# Nanobody substitutions against a Bacteroidales helix-turn-helix domain protein

The target was a helix-turn-helix domain protein from Bacteroidales.

Target sequence: MENKSLGMIIREERKKKSLTQAQLGRLIGLKESRVSKIEHGAPITPEVASFILGKMGSALQINVVDKSGFNSEESDFVVSVINNFADEKKVPLTQAYSYIVTFKGMDFLRQYQDIEKTLSNQEIVNDVSRVCANNGGRL

Starting nanobody: QWQLVESGGGLVQAGGSLRLSCTASGFTVSDYLMGWYRQTAGNEREWVAFIKTGGTIGYADSVKGRFTISRDNAKNTVYLQMNSLKPEDTAVYYCAALDMDRITDSWGQGTPVTVSS

Modelled complex:
Amino acid sequence: MENKSLGMIIREERKKKSLTQAQLGRLIGLKESRVSKIEHGAPITPEVASFILGKMGSALQINVVDKSGFNSEESDFVVSVINNFADEKKVPLTQAYSYIVTFKGMDFLRQYQDIEKTLSNQEIVNDVSRVCANNGGRL
Amino acid sequence: QWQLVESGGGLVQAGGSLRLSCTASGFTVSDYLMGWYRQTAGNEREWVAFIKTGGTIGYADSVKGRFTISRDNAKNTVYLQMNSLKPEDTAVYYCAALDMDRITDSWGQGTPVTVSS
Repeated sequence: MENKSLGMIIREERKKKSLTQAQLGRLIGLKESRVSKIEHGAPITPEVASFILGKMGSALQINVVDKSGFNSEESDFVVSVINNFADEKKVPLTQAYSYIVTFKGMDFLRQYQDIEKTLSNQEIVNDVSRVCANNGGRL
Repeated sequence: QWQLVESGGGLVQAGGSLRLSCTASGFTVSDYLMGWYRQTAGNEREWVAFIKTGGTIGYADSVKGRFTISRDNAKNTVYLQMNSLKPEDTAVYYCAALDMDRITDSWGQGTPVTVSS
């Protein structure tokens, strides 16, 4: 499961409503080019996104959910990985958690945990570290 | 374009052997985690074996000691030697290249394996 940007949420809803970017632009008072930029990641606030979705007859709902997306056994593995990562990198547990979530390390574990569970703790930490570094992380 | 082409599947009696091949084009097999997966009707694909860029190999418990994964970098090919085959090994076998950094997998079309009793 992948987090969608606010722009991607707007694009998907526009497509569901069978609207072109130009049609959405007219509905919300923006040029087609601005709609395109928003959909491709131009920064907007949740308040602006809610306004845009509201013009399409939709609402933005923000929920706080368990970030792991894992069941109980999967959560135990992920907690172990985060602890081992923190120990190996000599950082506080909260820093390790935040880093791993921010730089796709959690997405990596979600996708590949069946393979990673067969590996040594050292190799798992190395894999997570590489994934995070290659996705913009600097520890 | 990345392509993975599996071959070597077929019908075999229990206790027999098959060797599956997976030839890659558009990328180098040694740059990615290469894996074999299998799928029976109505079930999710399950991981069978992998070989990492550094040569680390892993097997699912159900195939340990019977299956061997290997890589030939000169031929850009990954193999799965399947020995002592059982009827429960019957599945469609898929070769996969796992781009773990982008969390994106590439798959072949699959090669069916049937093990008769």

All structures and binding effects described here were predicted by computation, and none was measured in a laboratory.

## T56R

The first mutant replaced Thr56 in the binder's CDR2 with arginine (numbering is sequential along each chain). The threonine had made a hydrogen bond to target Glu123. In the prediction, T56R seemed to help binding.

Arg56 formed a salt bridge with Glu123 and rested against target Leu119, while binder Lys52 gave up its own bridge to Glu123. Arginine probably suited the site because it offers a positive tip to the acid and a long stem to the nearby leucine. This mutant became the template, the design on which further substitutions were made.

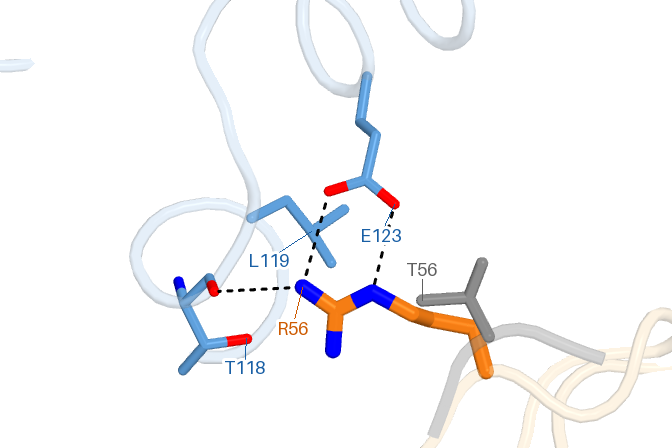
T56R is shown with the old side chain in gray, the new one in orange, and target Thr118, Leu119 and Glu123 in blue. Here and below, any dashes link polar atoms that lie close in one sampled model; the discussion ignores those that don't recur across predictions.

## T28S+I57T+T104K+D105N

Binder Thr28 in CDR1 and Ile57 in CDR2 had no lasting contact with the target. In CDR3, Thr104 grazed target Tyr112, while Asp105 lay against that ring and hydrogen-bonded to both Tyr112 and target Gln111. Under these substitutions, predicted affinity moved upward.

Binder Lys104 made a backbone hydrogen bond to Tyr112. Asn105 kept the hydrogen bond and packing with Tyr112 but not the bond to Gln111, and Ser28 and Thr57 remained unengaged. Elsewhere, binder Leu33, Lys52 and Arg56 lost their contacts with target Ile115, Asp127 and Leu119, respectively. A better fit around Tyr112 may have outweighed those losses, although no single substitution could be credited. All four were carried into the new template.

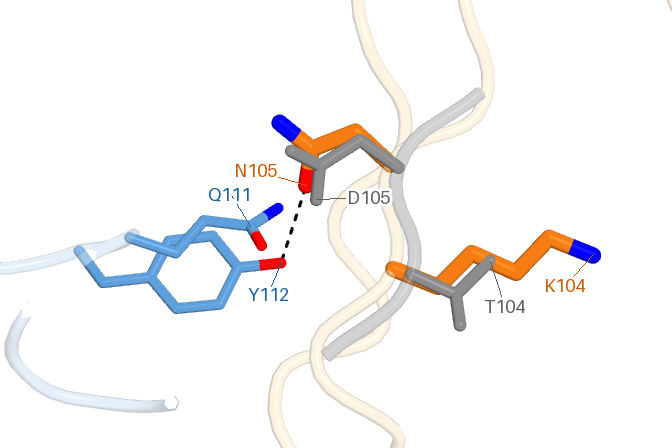
D105N and T104K are shown beside target Gln111 and Tyr112.

## N105F

Phenylalanine replaced binder Asn105, which had both hydrogen-bonded to and leaned on target Tyr112. When N105F was introduced into the template, predicted binding declined sharply.

Phe105 still packed against the tyrosine, but its side chain could not form the hydrogen bond. Binder Lys104 also lost its backbone bond to Tyr112, and binder Met100 left target Ile115. New contacts arose with target Asp127 and Asn134, yet apparently did not make up for the missing polar grip on Tyr112. The template was kept.

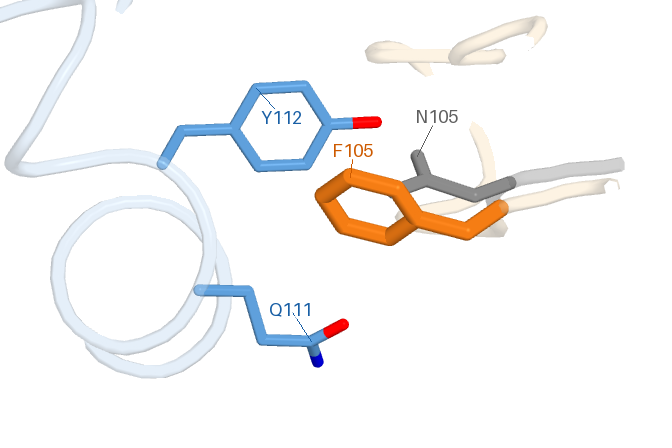
N105F is shown with target Gln111 and Tyr112.

## F50L+R56D+Y59W+D101P

In CDR2, Phe50 had covered target Ile115 and Leu119, Arg56 had paired with target Glu123, and Tyr59 had brushed target Thr118. In CDR3, Asp101 had made a salt bridge to target Arg130, a hydrogen bond to Asn134 and a backbone hydrogen bond to Asn135. Once the substitutions were introduced, the nanobody was modelled as neither a tighter nor a weaker binder.

Leu50 only skimmed Ile115, Asp56 had no stable partner, and Trp59 remained marginal. Pro101 lost the salt bridge but sat against Asn134, with backbone hydrogen bonds to Asn134 and Asn135. Binder Lys52 recovered its bridge to Glu123, and binder Ile103 reached target Val131. These gains may have offset the losses, though the contacts did not fully explain the even result. The substitutions were not carried forward.

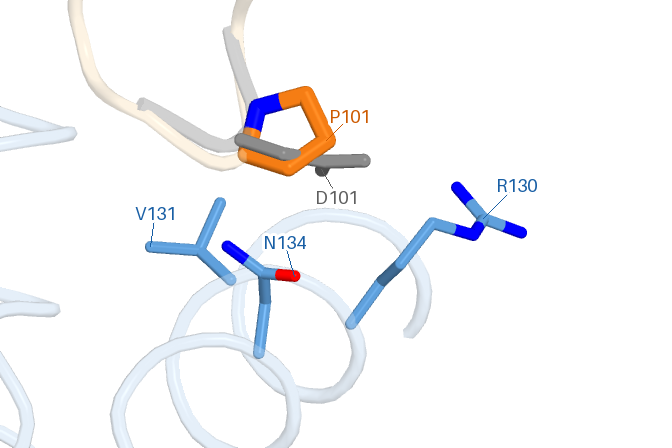
D101P is shown with target Arg130, Val131 and Asn134.

## I103F

This mutant put phenylalanine in place of Ile103 in CDR3, which had nestled among the target's Lys104, Asp107, Phe108 and Gln111. With I103F, the binder was predicted to rank below the template.

The ring exchanged Gln111 for target Val131 and kept the other neighbors. Nearby, binder Met100 left target Ile115, and binder Asp101 and Lys104 lost their backbone hydrogen bonds to target Asn135 and Tyr112, respectively. The bulkier side chain probably fitted only by shifting the surrounding loop. Ile103 was retained.

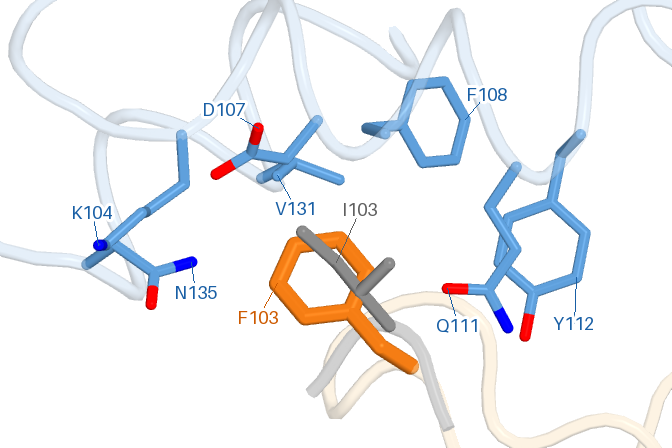
I103F is shown among target Lys104, Asp107, Phe108, Gln111, Tyr112, Val131 and Asn135.

## N105R

Arginine took the place of binder Asn105, the hydrogen-bonding and packing partner of target Tyr112. For the N105R mutant, the computed strength of binding shrank greatly.

Arg105 made only glancing contact with target Gln111 and Tyr112, and binder Met100 again left target Ile115. Arginine can donate hydrogen bonds, but its length likely put its polar end out of position for the tyrosine. The template did not change.

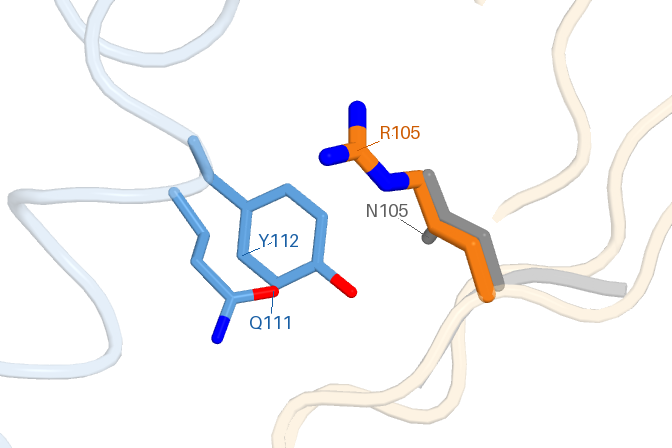
N105R is shown next to target Gln111 and Tyr112.

## N105V

Here binder Asn105, with its amide bonded to target Tyr112, became valine. N105V seemed to hurt predicted binding severely.

Val105 hardly reached target Gln111 or Tyr112. Valine is close to asparagine in size, but it is nonpolar and branches near the backbone, which suggested that compactness alone was not enough here. The substitution was dropped.

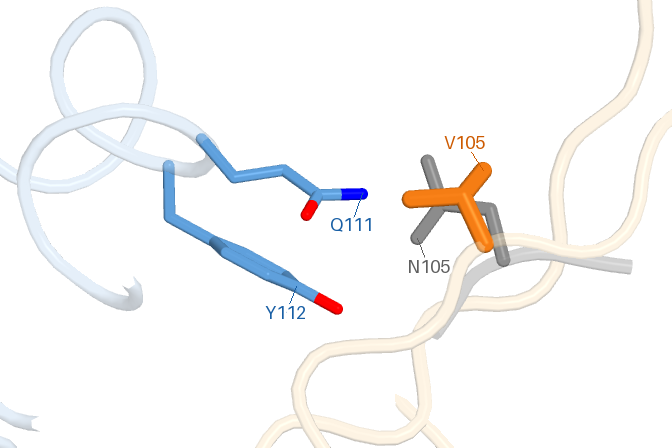
N105V is shown alongside target Gln111 and Tyr112.

## F50Y+D99E+M100G+D101E

Binder Phe50 had lain on target Ile115 and Leu119. In CDR3, Asp99 had grazed target Tyr112, Met100 had packed against target Phe108, Tyr112 and Ile115, and Asp101 had engaged target Arg130, Asn134 and Asn135. Under this combination, predicted affinity moved far downward.

The mutant could not be placed reliably on the target, so no new contacts could be assigned. Glycine at 100 would remove a hydrophobic side chain and loosen the loop, a plausible cause that could not be separated from the other substitutions. The template stood.

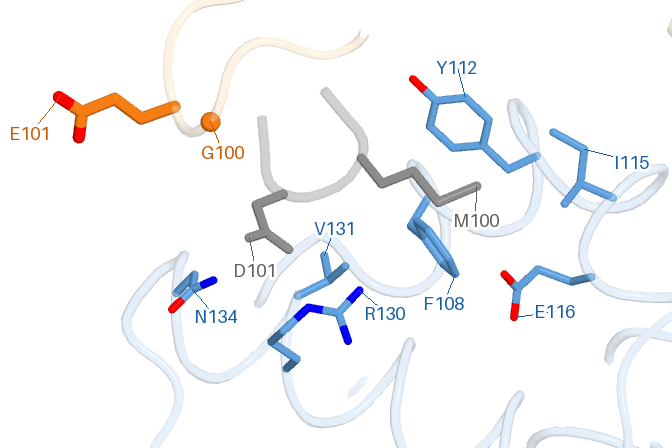
D101E and M100G are laid onto the template's pose, near target Phe108, Tyr112, Ile115, Arg130 and Asn134.

## L98I+D99L+I103Y+K104L

These substitutions all fell in CDR3. Binder Leu98 had packed against target Tyr112, Asp99 had brushed it, and binder Lys104 had made a backbone hydrogen bond to it. Binder Ile103 had contacted the target's Lys104, Asp107, Phe108 and Gln111. When the set was introduced into the template, modelled binding declined steeply.

No dependable bound arrangement emerged. Tyrosine at 103 may have strained the loop, as phenylalanine seemed to, but any of the other changes could have contributed. None was kept.

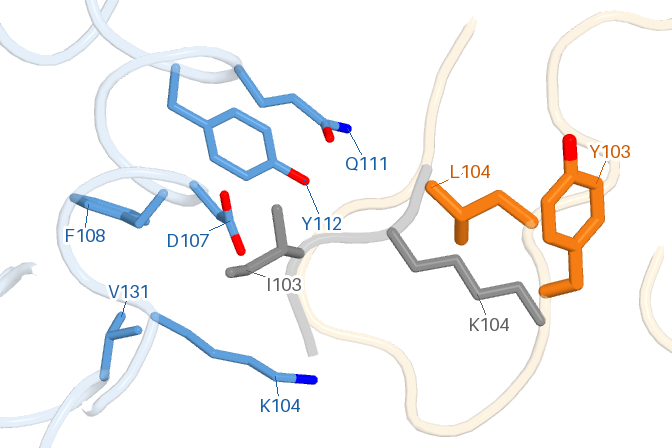
Binder I103Y and K104L are laid onto the template's pose, near target Lys104, Asp107, Phe108, Gln111, Tyr112 and Val131.

## M100F

Phenylalanine replaced Met100 in CDR3, which had rested on target Phe108, Tyr112 and Ile115. Once M100F was introduced, the nanobody became a tighter binder in the prediction.

Phe100 kept Phe108 and Tyr112 as neighbors and touched target Asp127 instead of Ile115. Binder Lys52 regained its salt bridge to Asp127, and binder Asp101 settled against target Asn134. Those side gains had also appeared with N105F, N105R and N105V, so they were no guarantee of improvement. The likelier reason was that a rigid, flat ring fitted the aromatic patch better than flexible methionine. This mutant became the template.

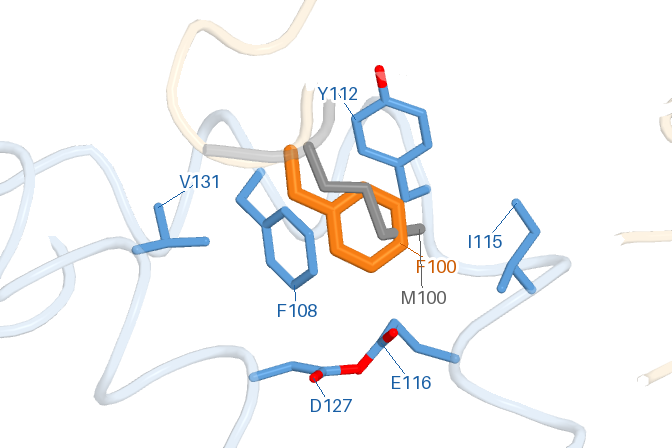
M100F is shown among target Phe108, Tyr112, Ile115, Glu116, Asp127 and Val131.

## G58S

Gly58 in CDR2, which had only light contact with target Thr118, became serine. With G58S, the binder was expected to rank alongside the template.

Ser58 formed a hydrogen bond to Thr118, while binder Phe50 lost contact with target Leu119. The two effects may have cancelled, or the new bond may have offered little over bonding to water. Gly58 stayed in the template.

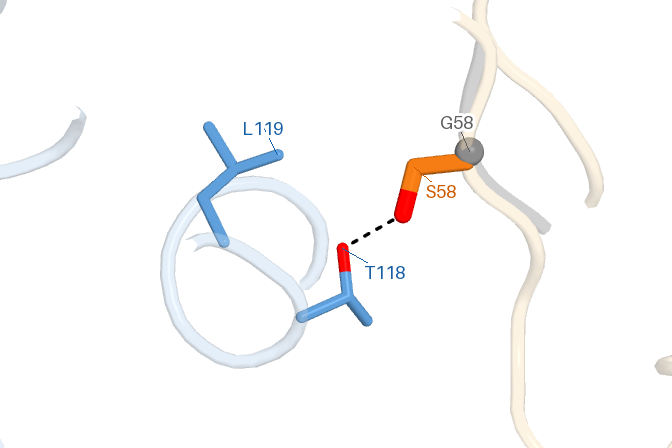
G58S is shown with target Thr118 and Leu119.

## N105F on the Phe100 template

N105F was now made in the template carrying Phe100, where binder Asn105 still hydrogen-bonded to and lay against target Tyr112. For this mutant, the predicted strength of binding shrank drastically.

Its position on the target was too uncertain for contacts to be read. The result agreed with the earlier N105F mutant and suggested that Phe100 could not compensate for losing the amide. Asn105 was retained.

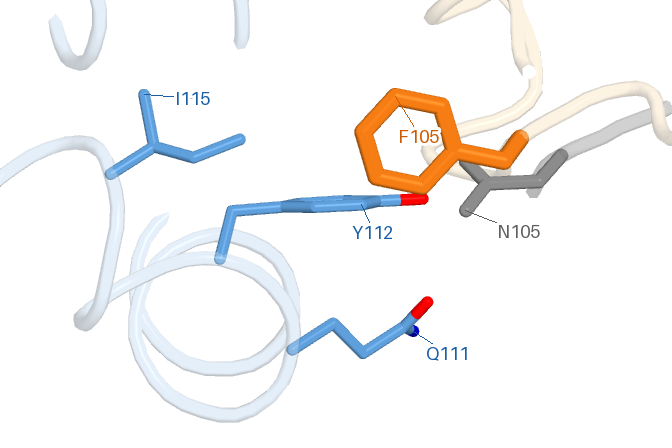
N105F is shown with target Gln111, Tyr112 and Ile115.

## F50Y+L98E+D101L+I103V

Binder Phe50 had contacted target Ile115 and Leu119, and binder Leu98 had leaned on target Tyr112. Further along CDR3, Asp101 had held target Arg130, Asn134 and Asn135, and Ile103 had sat against target Lys104, Asp107, Phe108 and Gln111. Together, the substitutions seemed to hurt predicted binding badly.

The modelled complex was unreliable, leaving the cause open. L98E put a charge at a hydrophobic contact and D101L put a hydrophobic group at a polar one, so either may have been a mismatch. The template was left as it was.

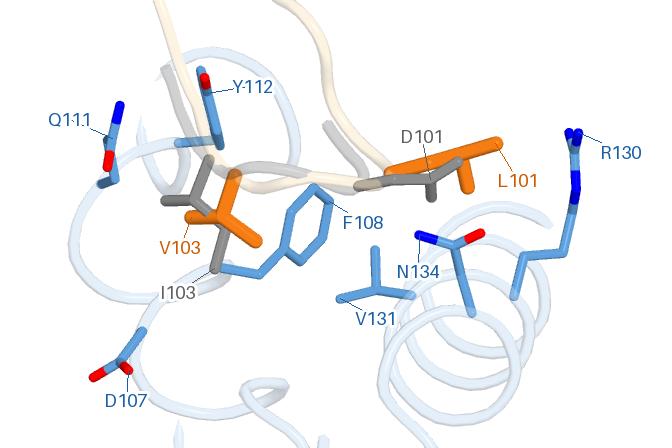
I103V and D101L are shown with target Asp107, Phe108, Gln111, Tyr112, Arg130, Val131 and Asn134.

## N105Y

Tyrosine replaced binder Asn105 at its contact with target Tyr112. Under N105Y, computed affinity moved a long way downward.

No trustworthy placement was found for this mutant. As with phenylalanine, a large ring probably could not reproduce the amide's fit, and the added hydroxyl would lie too far from the backbone to stand in for it. The substitution was not adopted.

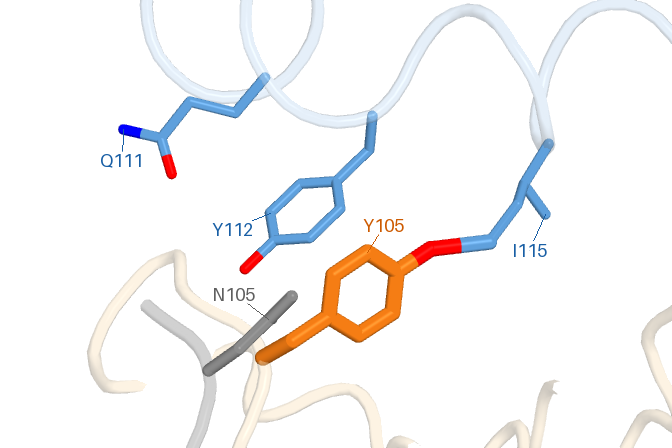
N105Y is shown beside target Gln111, Tyr112 and Ile115.

## N105S

Binder Asn105, packed against and hydrogen-bonded to target Tyr112, was changed to serine. When N105S was introduced into the template, predicted binding declined sharply.

Ser105 kept a hydrogen bond to Tyr112 but no longer packed against it. This mirrored the first N105F mutant, which had kept the packing and lost the bond, and suggested that the position needed both at once. The template remained unchanged.

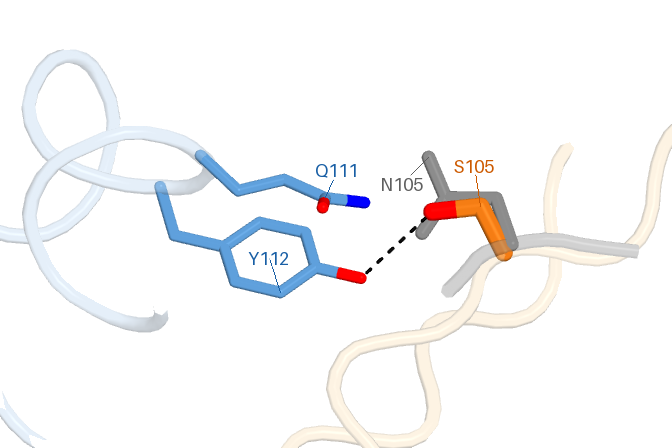
N105S is shown with target Gln111 and Tyr112.

## T28S+T56R+I57T+M100F+T104K+D105N

The best design was the template that emerged from M100F, which also carried T56R and T28S+I57T+T104K+D105N. It was predicted to bind far better than the starting nanobody, and its interface was modelled with confidence.

Final nanobody: QWQLVESGGGLVQAGGSLRLSCTASGFSVSDYLMGWYRQTAGNEREWVAFIKTGGRTGYADSVKGRFTISRDNAKNTVYLQMNSLKPEDTAVYYCAALDFDRIKNSWGQGTPVTVSS

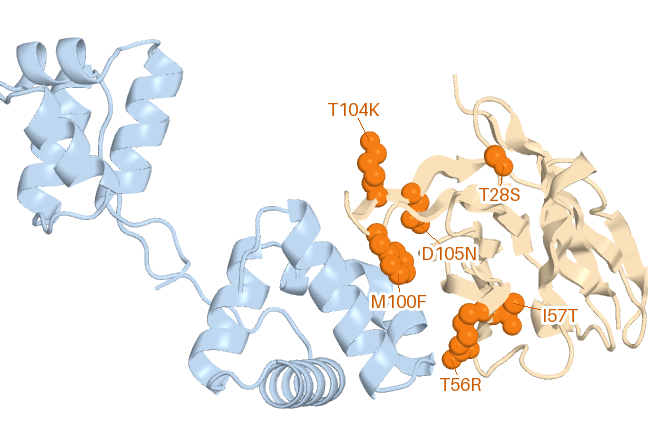
The whole final complex is shown with the target in pale blue, the binder in pale orange, and side chains that differ from the start as orange spheres.

## What the predictions favored

The predictions favored a CDR3 fitted closely around target Phe108 and Tyr112. On the binder, that meant leucine at 98, phenylalanine over methionine at 100, isoleucine over an aromatic ring at 103, and a backbone hydrogen bond from 104. Position 105 appeared to need a short polar side chain that could both hydrogen-bond to Tyr112 and pack against it. Asparagine did both, as had the starting aspartate, and the two were never compared in isolation.

Around this core, binder Trp47 and Phe50 covered target Ile115 and its neighbors. Positive side chains at binder 52 and 56 met target Asp127 and Glu123, and binder Asp101 met target Arg130, Asn134 and Asn135. These outer contacts looked more forgiving, since one combination that changed positions 50, 56 and 101 left predicted binding about level.

The predictions argued most clearly against aromatic, long, nonpolar or very small replacements for binder Asn105, and also against extra bulk at 103. They likewise disfavored combinations that stripped the side chain from 100 or reversed the polarity of 98 and 101, although the individual culprits were not isolated.